# Shaping a nanobody against L-rhamnose mutarotase

The target is L-rhamnose mutarotase from the Terrabacteria group: MKIGLHTRLKPGAEERYEEYHRAVWPEVLEGIRRVGISKYVIFRDGLDLFHFIECDDYDHAIAELARSPLNQKWEAEMAPMTTVAHDFSGKGSDRMSLIFEL

The starting nanobody, numbered sequentially like the target: EVQLLESGGGEVQPGGSLRLSCAASGFTINKYAVSWYRQAPGKQREWVSTIGIYGSTLYAESVKGRFTISRDNAKNTLYLQMSSLRAEDTAVYYCARYQYIPTRNSAREDTVWGQGTLVTVKP

All structures and outcomes here are computed predictions, untested by experiment.

## CDR2 and CDR3

Which way does predicted affinity move with the nanobody substitutions Tyr54Arg and Gln99Asp?

Result: Sharply downward. In CDR2, Tyr54 originally rests against target Arg16 and Tyr20 and hydrogen-bonds to Glu19, while CDR3's Gln99 only grazes target Arg22. The mutant cannot be placed reliably, so repulsion from Arg16 is just one possible cause.

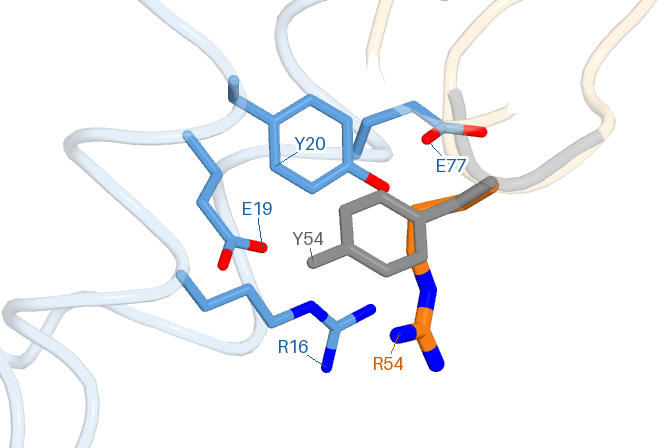
Tyr54Arg near target Arg16, Glu19 and Tyr20, with the old side chain gray, the new orange and target residues blue. Dashes in these pictures mark polar contacts in a single prediction; the text goes by what most predictions agree on, which may be fewer bonds.

Is Tyr98Phe likely to harm binding?

Result: No, it is predicted to be neutral. Without its hydroxyl, this CDR3 ring keeps target Pro26 but leaves Leu29, which the binder's Tyr100 picks up. The starting design remains the running best.

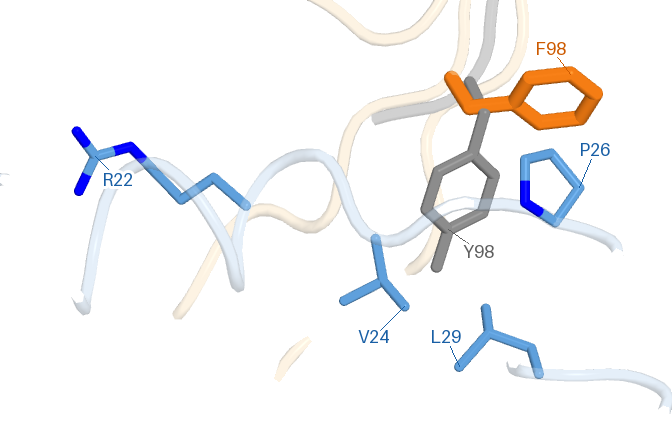
Tyr98Phe beside target Pro26 and Leu29.

Is Tyr100Ile expected to enhance or reduce affinity?

Result: Expected to enhance it, and Ile100 is carried forward. Both residues lie against target Arg22 and form a backbone-to-backbone hydrogen bond with it. A compact branched chain may fit better, though the contacts leave the gain unexplained.

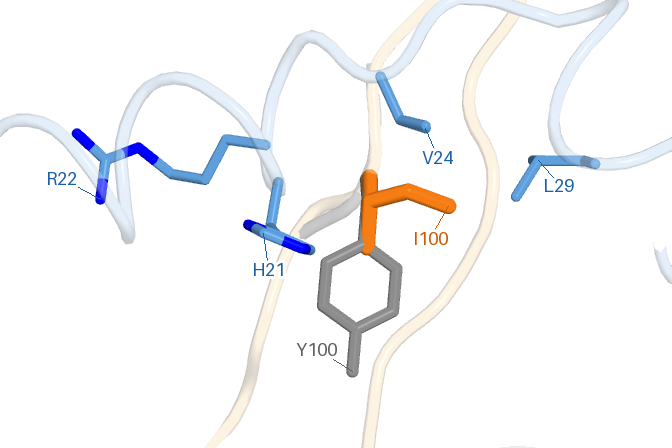
Tyr100Ile beside target Arg22 and Val24.

Does Ile100Ala leave predicted binding unchanged?

Result: No, it goes down. The hydrogen bond and packing with target Arg22 survive, but alanine probably buries less surface there. Ile100 stays.

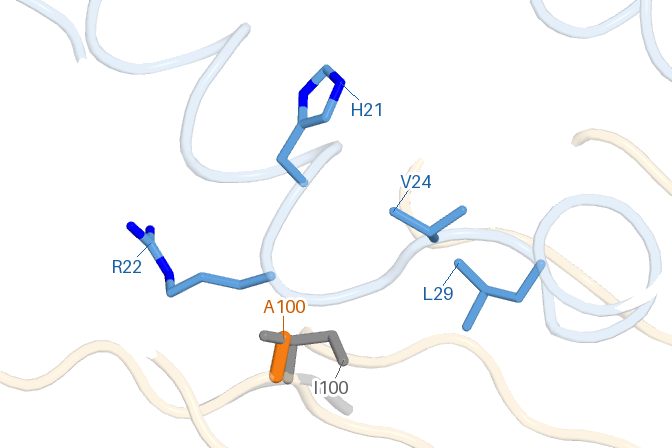
Ile100Ala beside target Arg22 and Val24.

Is the mutant with Ser56Thr and Tyr98Phe predicted to bind worse than the running best?

Result: No, better, and both substitutions are kept. Thr56 preserves serine's contact with target Trp25 and hydrogen bond to Glu77, while Phe98 reaches target Val24 as well as Pro26 and Leu29. Tyr98Phe alone was neutral earlier, so the gain could come from threonine, from phenylalanine now accompanying Ile100, or from both.

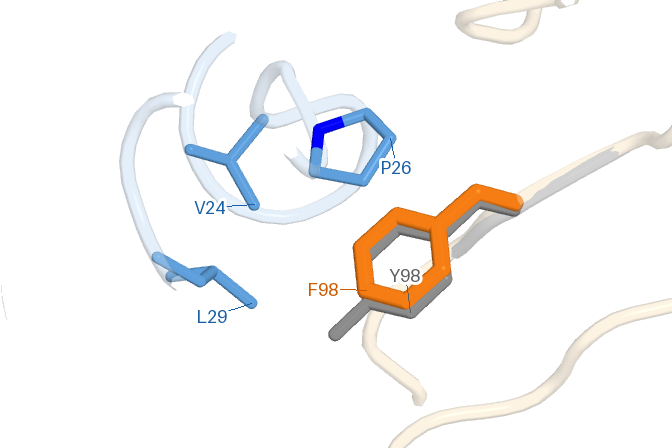
Tyr98Phe against target Val24, Pro26 and Leu29.

## Around target Pro26 and Arg22

Which way does modelled affinity move with Ser35Leu?

Result: It stays about level, and serine is retained. In CDR1, Ser35 only brushes target Pro26 and Glu27. Leucine settles against Pro26, but the binder's Ala33 loses target Trp25, perhaps cancelling any benefit.

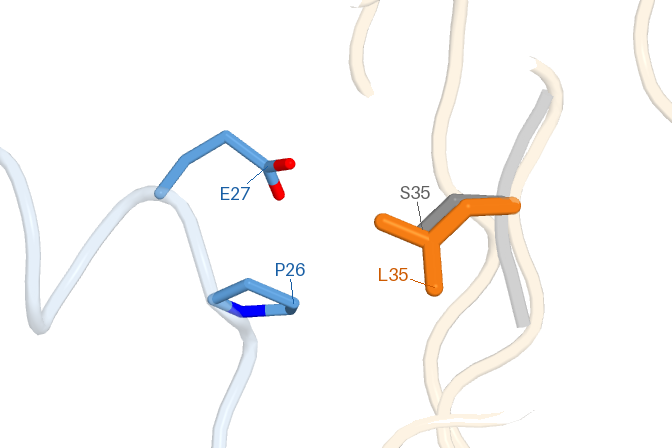
Ser35Leu near target Pro26 and Glu27.

Are Ser35Tyr and Thr50Tyr likely to harm binding?

Result: Yes, the predicted harm is severe. Both rings reach target Pro26, and CDR2 position 50 swaps a hydrogen bond to target Glu27 for one to Trp25. However, binder residues Ala33 and Ile53 lose their packing, suggesting that the added bulk displaces its neighbours.

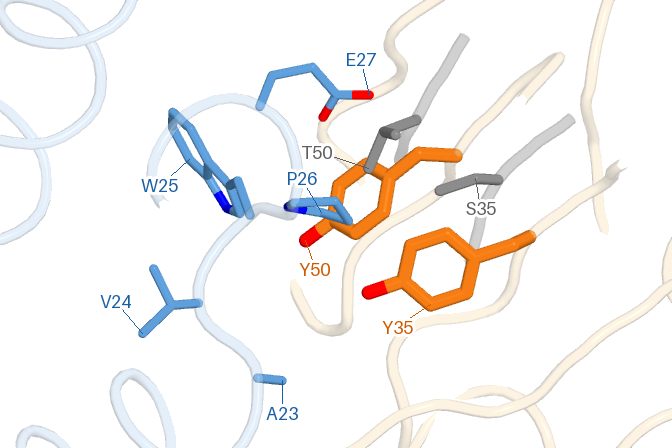
Thr50Tyr and Ser35Tyr around target Trp25, Pro26 and Glu27.

Is Pro102Ile expected to enhance or reduce affinity?

Result: Expected to do neither, so it is not adopted. This CDR3 proline leans on target Arg22, whereas isoleucine hardly reaches it. That contact appears dispensable.

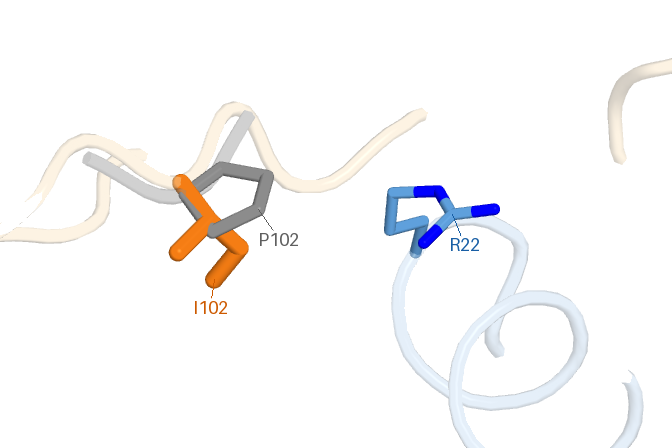
Pro102Ile beside target Arg22.

Do Ala33Ile and Phe98Tyr leave predicted binding unchanged?

Result: No, it falls. In CDR1, Ile33 adds target Ala23 and Pro26 to the existing Trp25 contact, while Tyr98 loses target Val24. Crowding at 33 or a hydroxyl beside a nonpolar patch could be responsible.

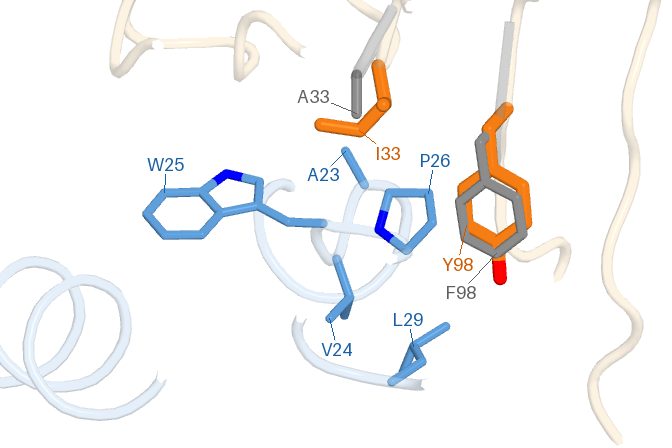
Ala33Ile and Phe98Tyr near target Ala23, Val24, Trp25 and Pro26.

Is the mutant with Ser35Asn and Pro102Ile predicted to bind worse than the running best?

Result: No, better, and both are carried forward. Asn35 meets target Pro26 and binder Leu58 regains target Lys73, although binder Trp47 and Thr50 lose hydrogen bonds to target Glu27. Ile102 again only skims target Arg22 and was neutral alone, which points to Asn35 or the pairing.

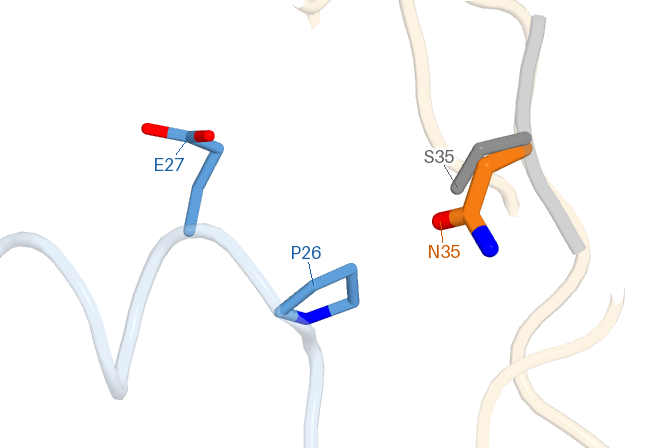
Ser35Asn near target Pro26 and Glu27.

## The target surface from Arg22 to Leu29

Which way does predicted affinity move with Gly52Phe and Ile100Asp?

Result: Steeply downward. CDR2's Gly52 sits just at the edge of target Trp25, and Ile100 covers target Arg22 and Val24. No dependable bound structure emerges for the mutant. The ring may lack room, or aspartate may be costly to bury, even near an arginine.

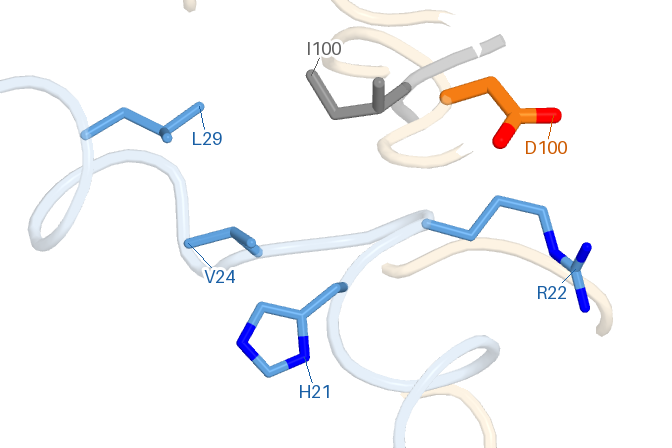
Ile100Asp beside target Arg22 and Val24.

Are Asn35Phe and Phe98Leu likely to harm binding?

Result: Yes, a large loss is predicted. Phe35 still meets target Pro26, but Leu98 falls short of target Leu29. Excess bulk at 35 or reduced reach at 98 could explain it. The hydrogen bonds to target Glu27 return without rescuing the mutant.

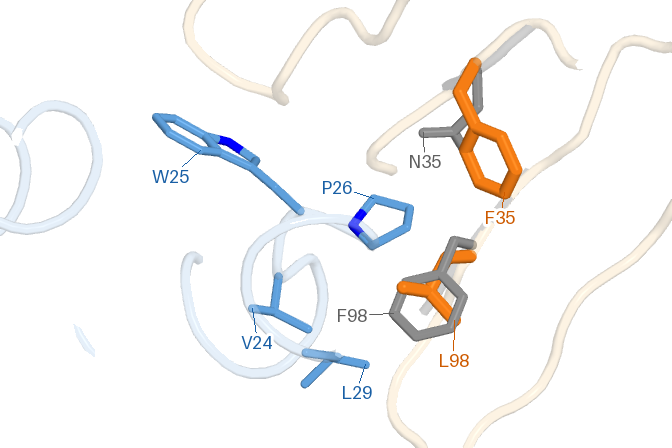
Phe98Leu and Asn35Phe around target Val24, Pro26 and Leu29.

Is Ala33His expected to enhance or reduce affinity?

Result: Expected to reduce it greatly. Alanine makes only glancing contact here, whereas histidine presses on target Ala23 and Trp25 and hydrogen-bonds to the Ala23 backbone. Meanwhile, binder Ile53 loses target Glu19. The site seems too tight for a ring, even one that brings a hydrogen bond.

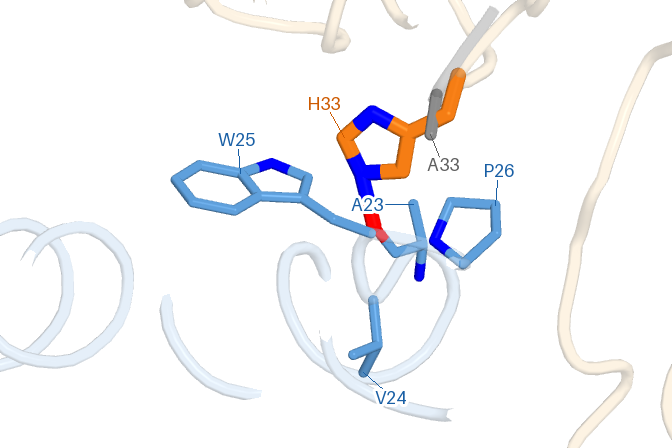
Ala33His against target Ala23 and Trp25.

Do Phe98Pro and Ile102Leu leave modelled binding unchanged?

Result: No, it drops a long way. Pro98 retains only target Pro26, Leu102 makes no lasting contact, and binder Ile100 loses its packing against target Arg22 and Val24. Besides removing the aromatic ring, proline may distort CDR3.

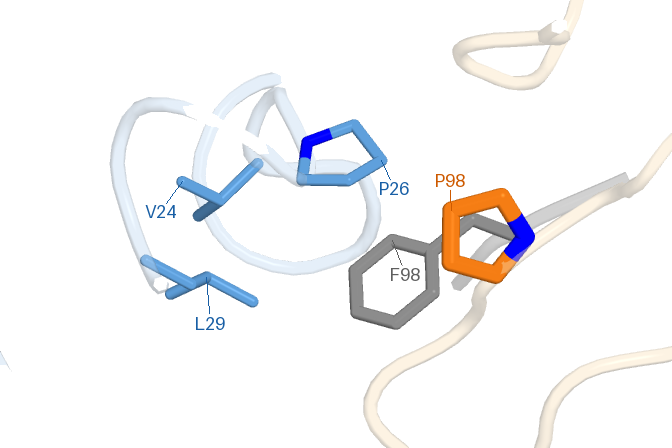
Phe98Pro near target Val24, Pro26 and Leu29.

Is the mutant with Phe98Tyr and Ala107Pro predicted to bind worse than the running best?

Result: Yes, worse. Tyr98 covers the same target residues as phenylalanine, and CDR3 position 107 has no persistent contact either way, yet binder Ile100 stops packing against target Arg22. Either the hydroxyl or a stiffer loop might cause that shift.

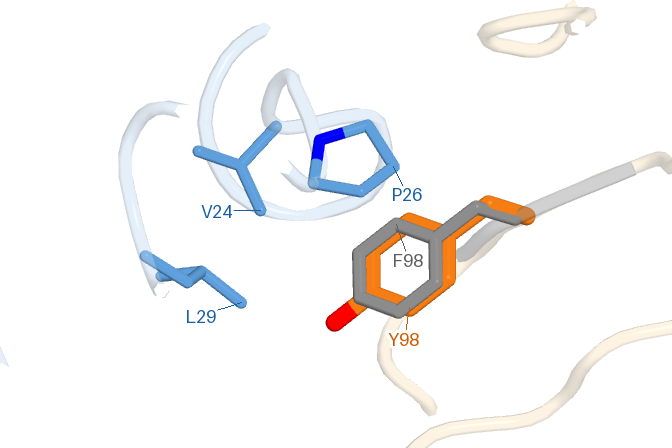
Phe98Tyr against target Val24, Pro26 and Leu29.

## CDR2 and the target helix carrying Glu19

Which way does predicted affinity move with Tyr54Trp and Thr57Trp?

Result: Downward. Trp54 still lies against target Arg16 and Tyr20 but lacks the hydrogen bond to Glu19. Trp57 gives up threonine's backbone hydrogen bond to target Lys73. Either loss could matter.

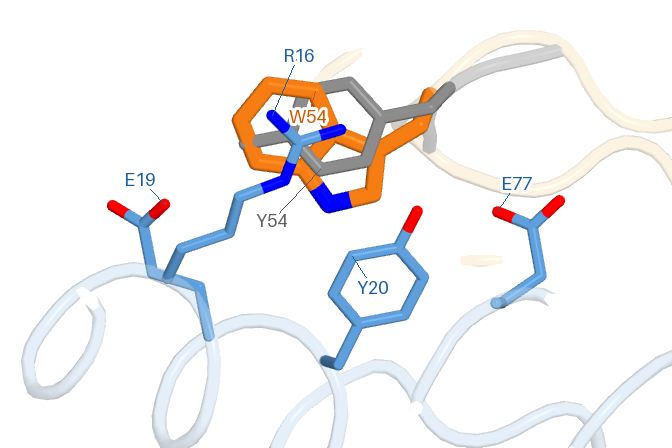
Tyr54Trp near target Arg16, Glu19 and Tyr20.

Are Tyr54Asp and Phe98Ile likely to harm binding?

Result: Yes, they are predicted to be very harmful. Both aromatic rings disappear, one from target Arg16 and Tyr20, the other from the Pro26 patch. Aspartate might also repel target Glu19, but the modelled complex is too uncertain to show new contacts.

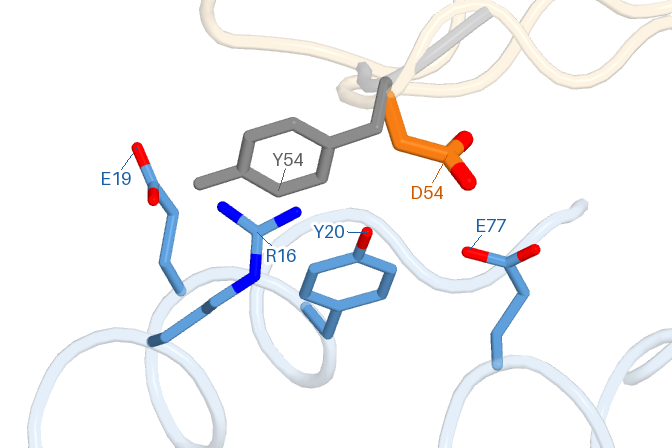
Tyr54Asp near target Arg16, Glu19 and Tyr20.

Are Tyr54His and Phe98Tyr expected to enhance or reduce affinity?

Result: Expected to reduce it. His54 keeps target Arg16 and Tyr20 but loses the Glu19 hydrogen bond, perhaps because it is shorter. Tyr98 holds its contacts, while binder Ile100 again loses packing against target Arg22. The two effects cannot be separated.

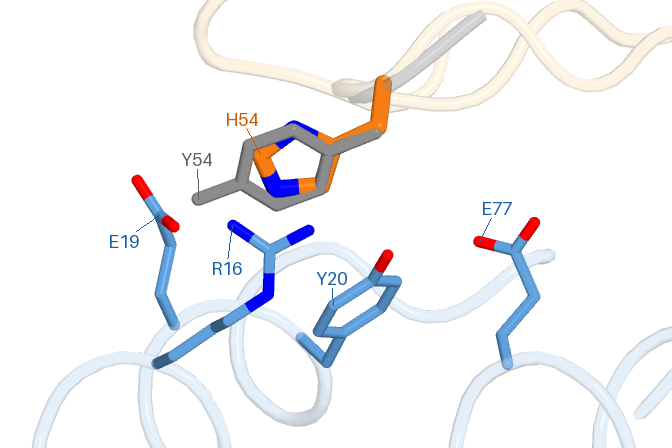
Tyr54His near target Arg16, Glu19 and Tyr20.

## The whole interface

The best design carries Ser35Asn, Ser56Thr, Tyr98Phe, Tyr100Ile and Pro102Ile, and is predicted to bind far better than the start: EVQLLESGGGEVQPGGSLRLSCAASGFTINKYAVNWYRQAPGKQREWVSTIGIYGTTLYAESVKGRFTISRDNAKNTLYLQMSSLRAEDTAVYYCARFQIIITRNSAREDTVWGQGTLVTVKP

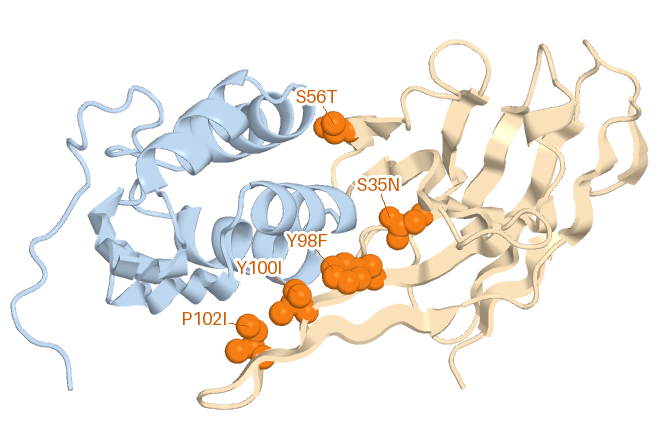
The final complex, with the target pale blue, the binder pale orange and side chains that differ from the start as orange spheres.

In CDR3, the predictions favor nonpolar side chains with enough reach: Phe98 across target Val24, Pro26 and Leu29, and Ile100 against target Arg22 and Val24, with its backbone bonded to Arg22. Binder Glu109, never varied, adds a salt bridge to target Arg33, while position 102 accepts proline or isoleucine.

In CDR2, they favor Tyr54, whose ring meets target Arg16 and Tyr20 while it hydrogen-bonds to Glu19. The small polar Thr56 and the backbone of Thr57 bond to target Glu77 and Lys73 respectively, and nonpolar Leu58 covers target Trp25, Leu70 and Lys73. In CDR1, modest side chains fare best, namely Ala33 and Asn35.

The mutants to avoid put large rings at binder positions 33, 35, 50 or 52, charges at 54 or 100, or nonaromatic residues at 98, though most of that evidence comes from paired substitutions. Around target Trp25 and Pro26 especially, the predictions favor a comfortable fit over extra contacts gained through bulk.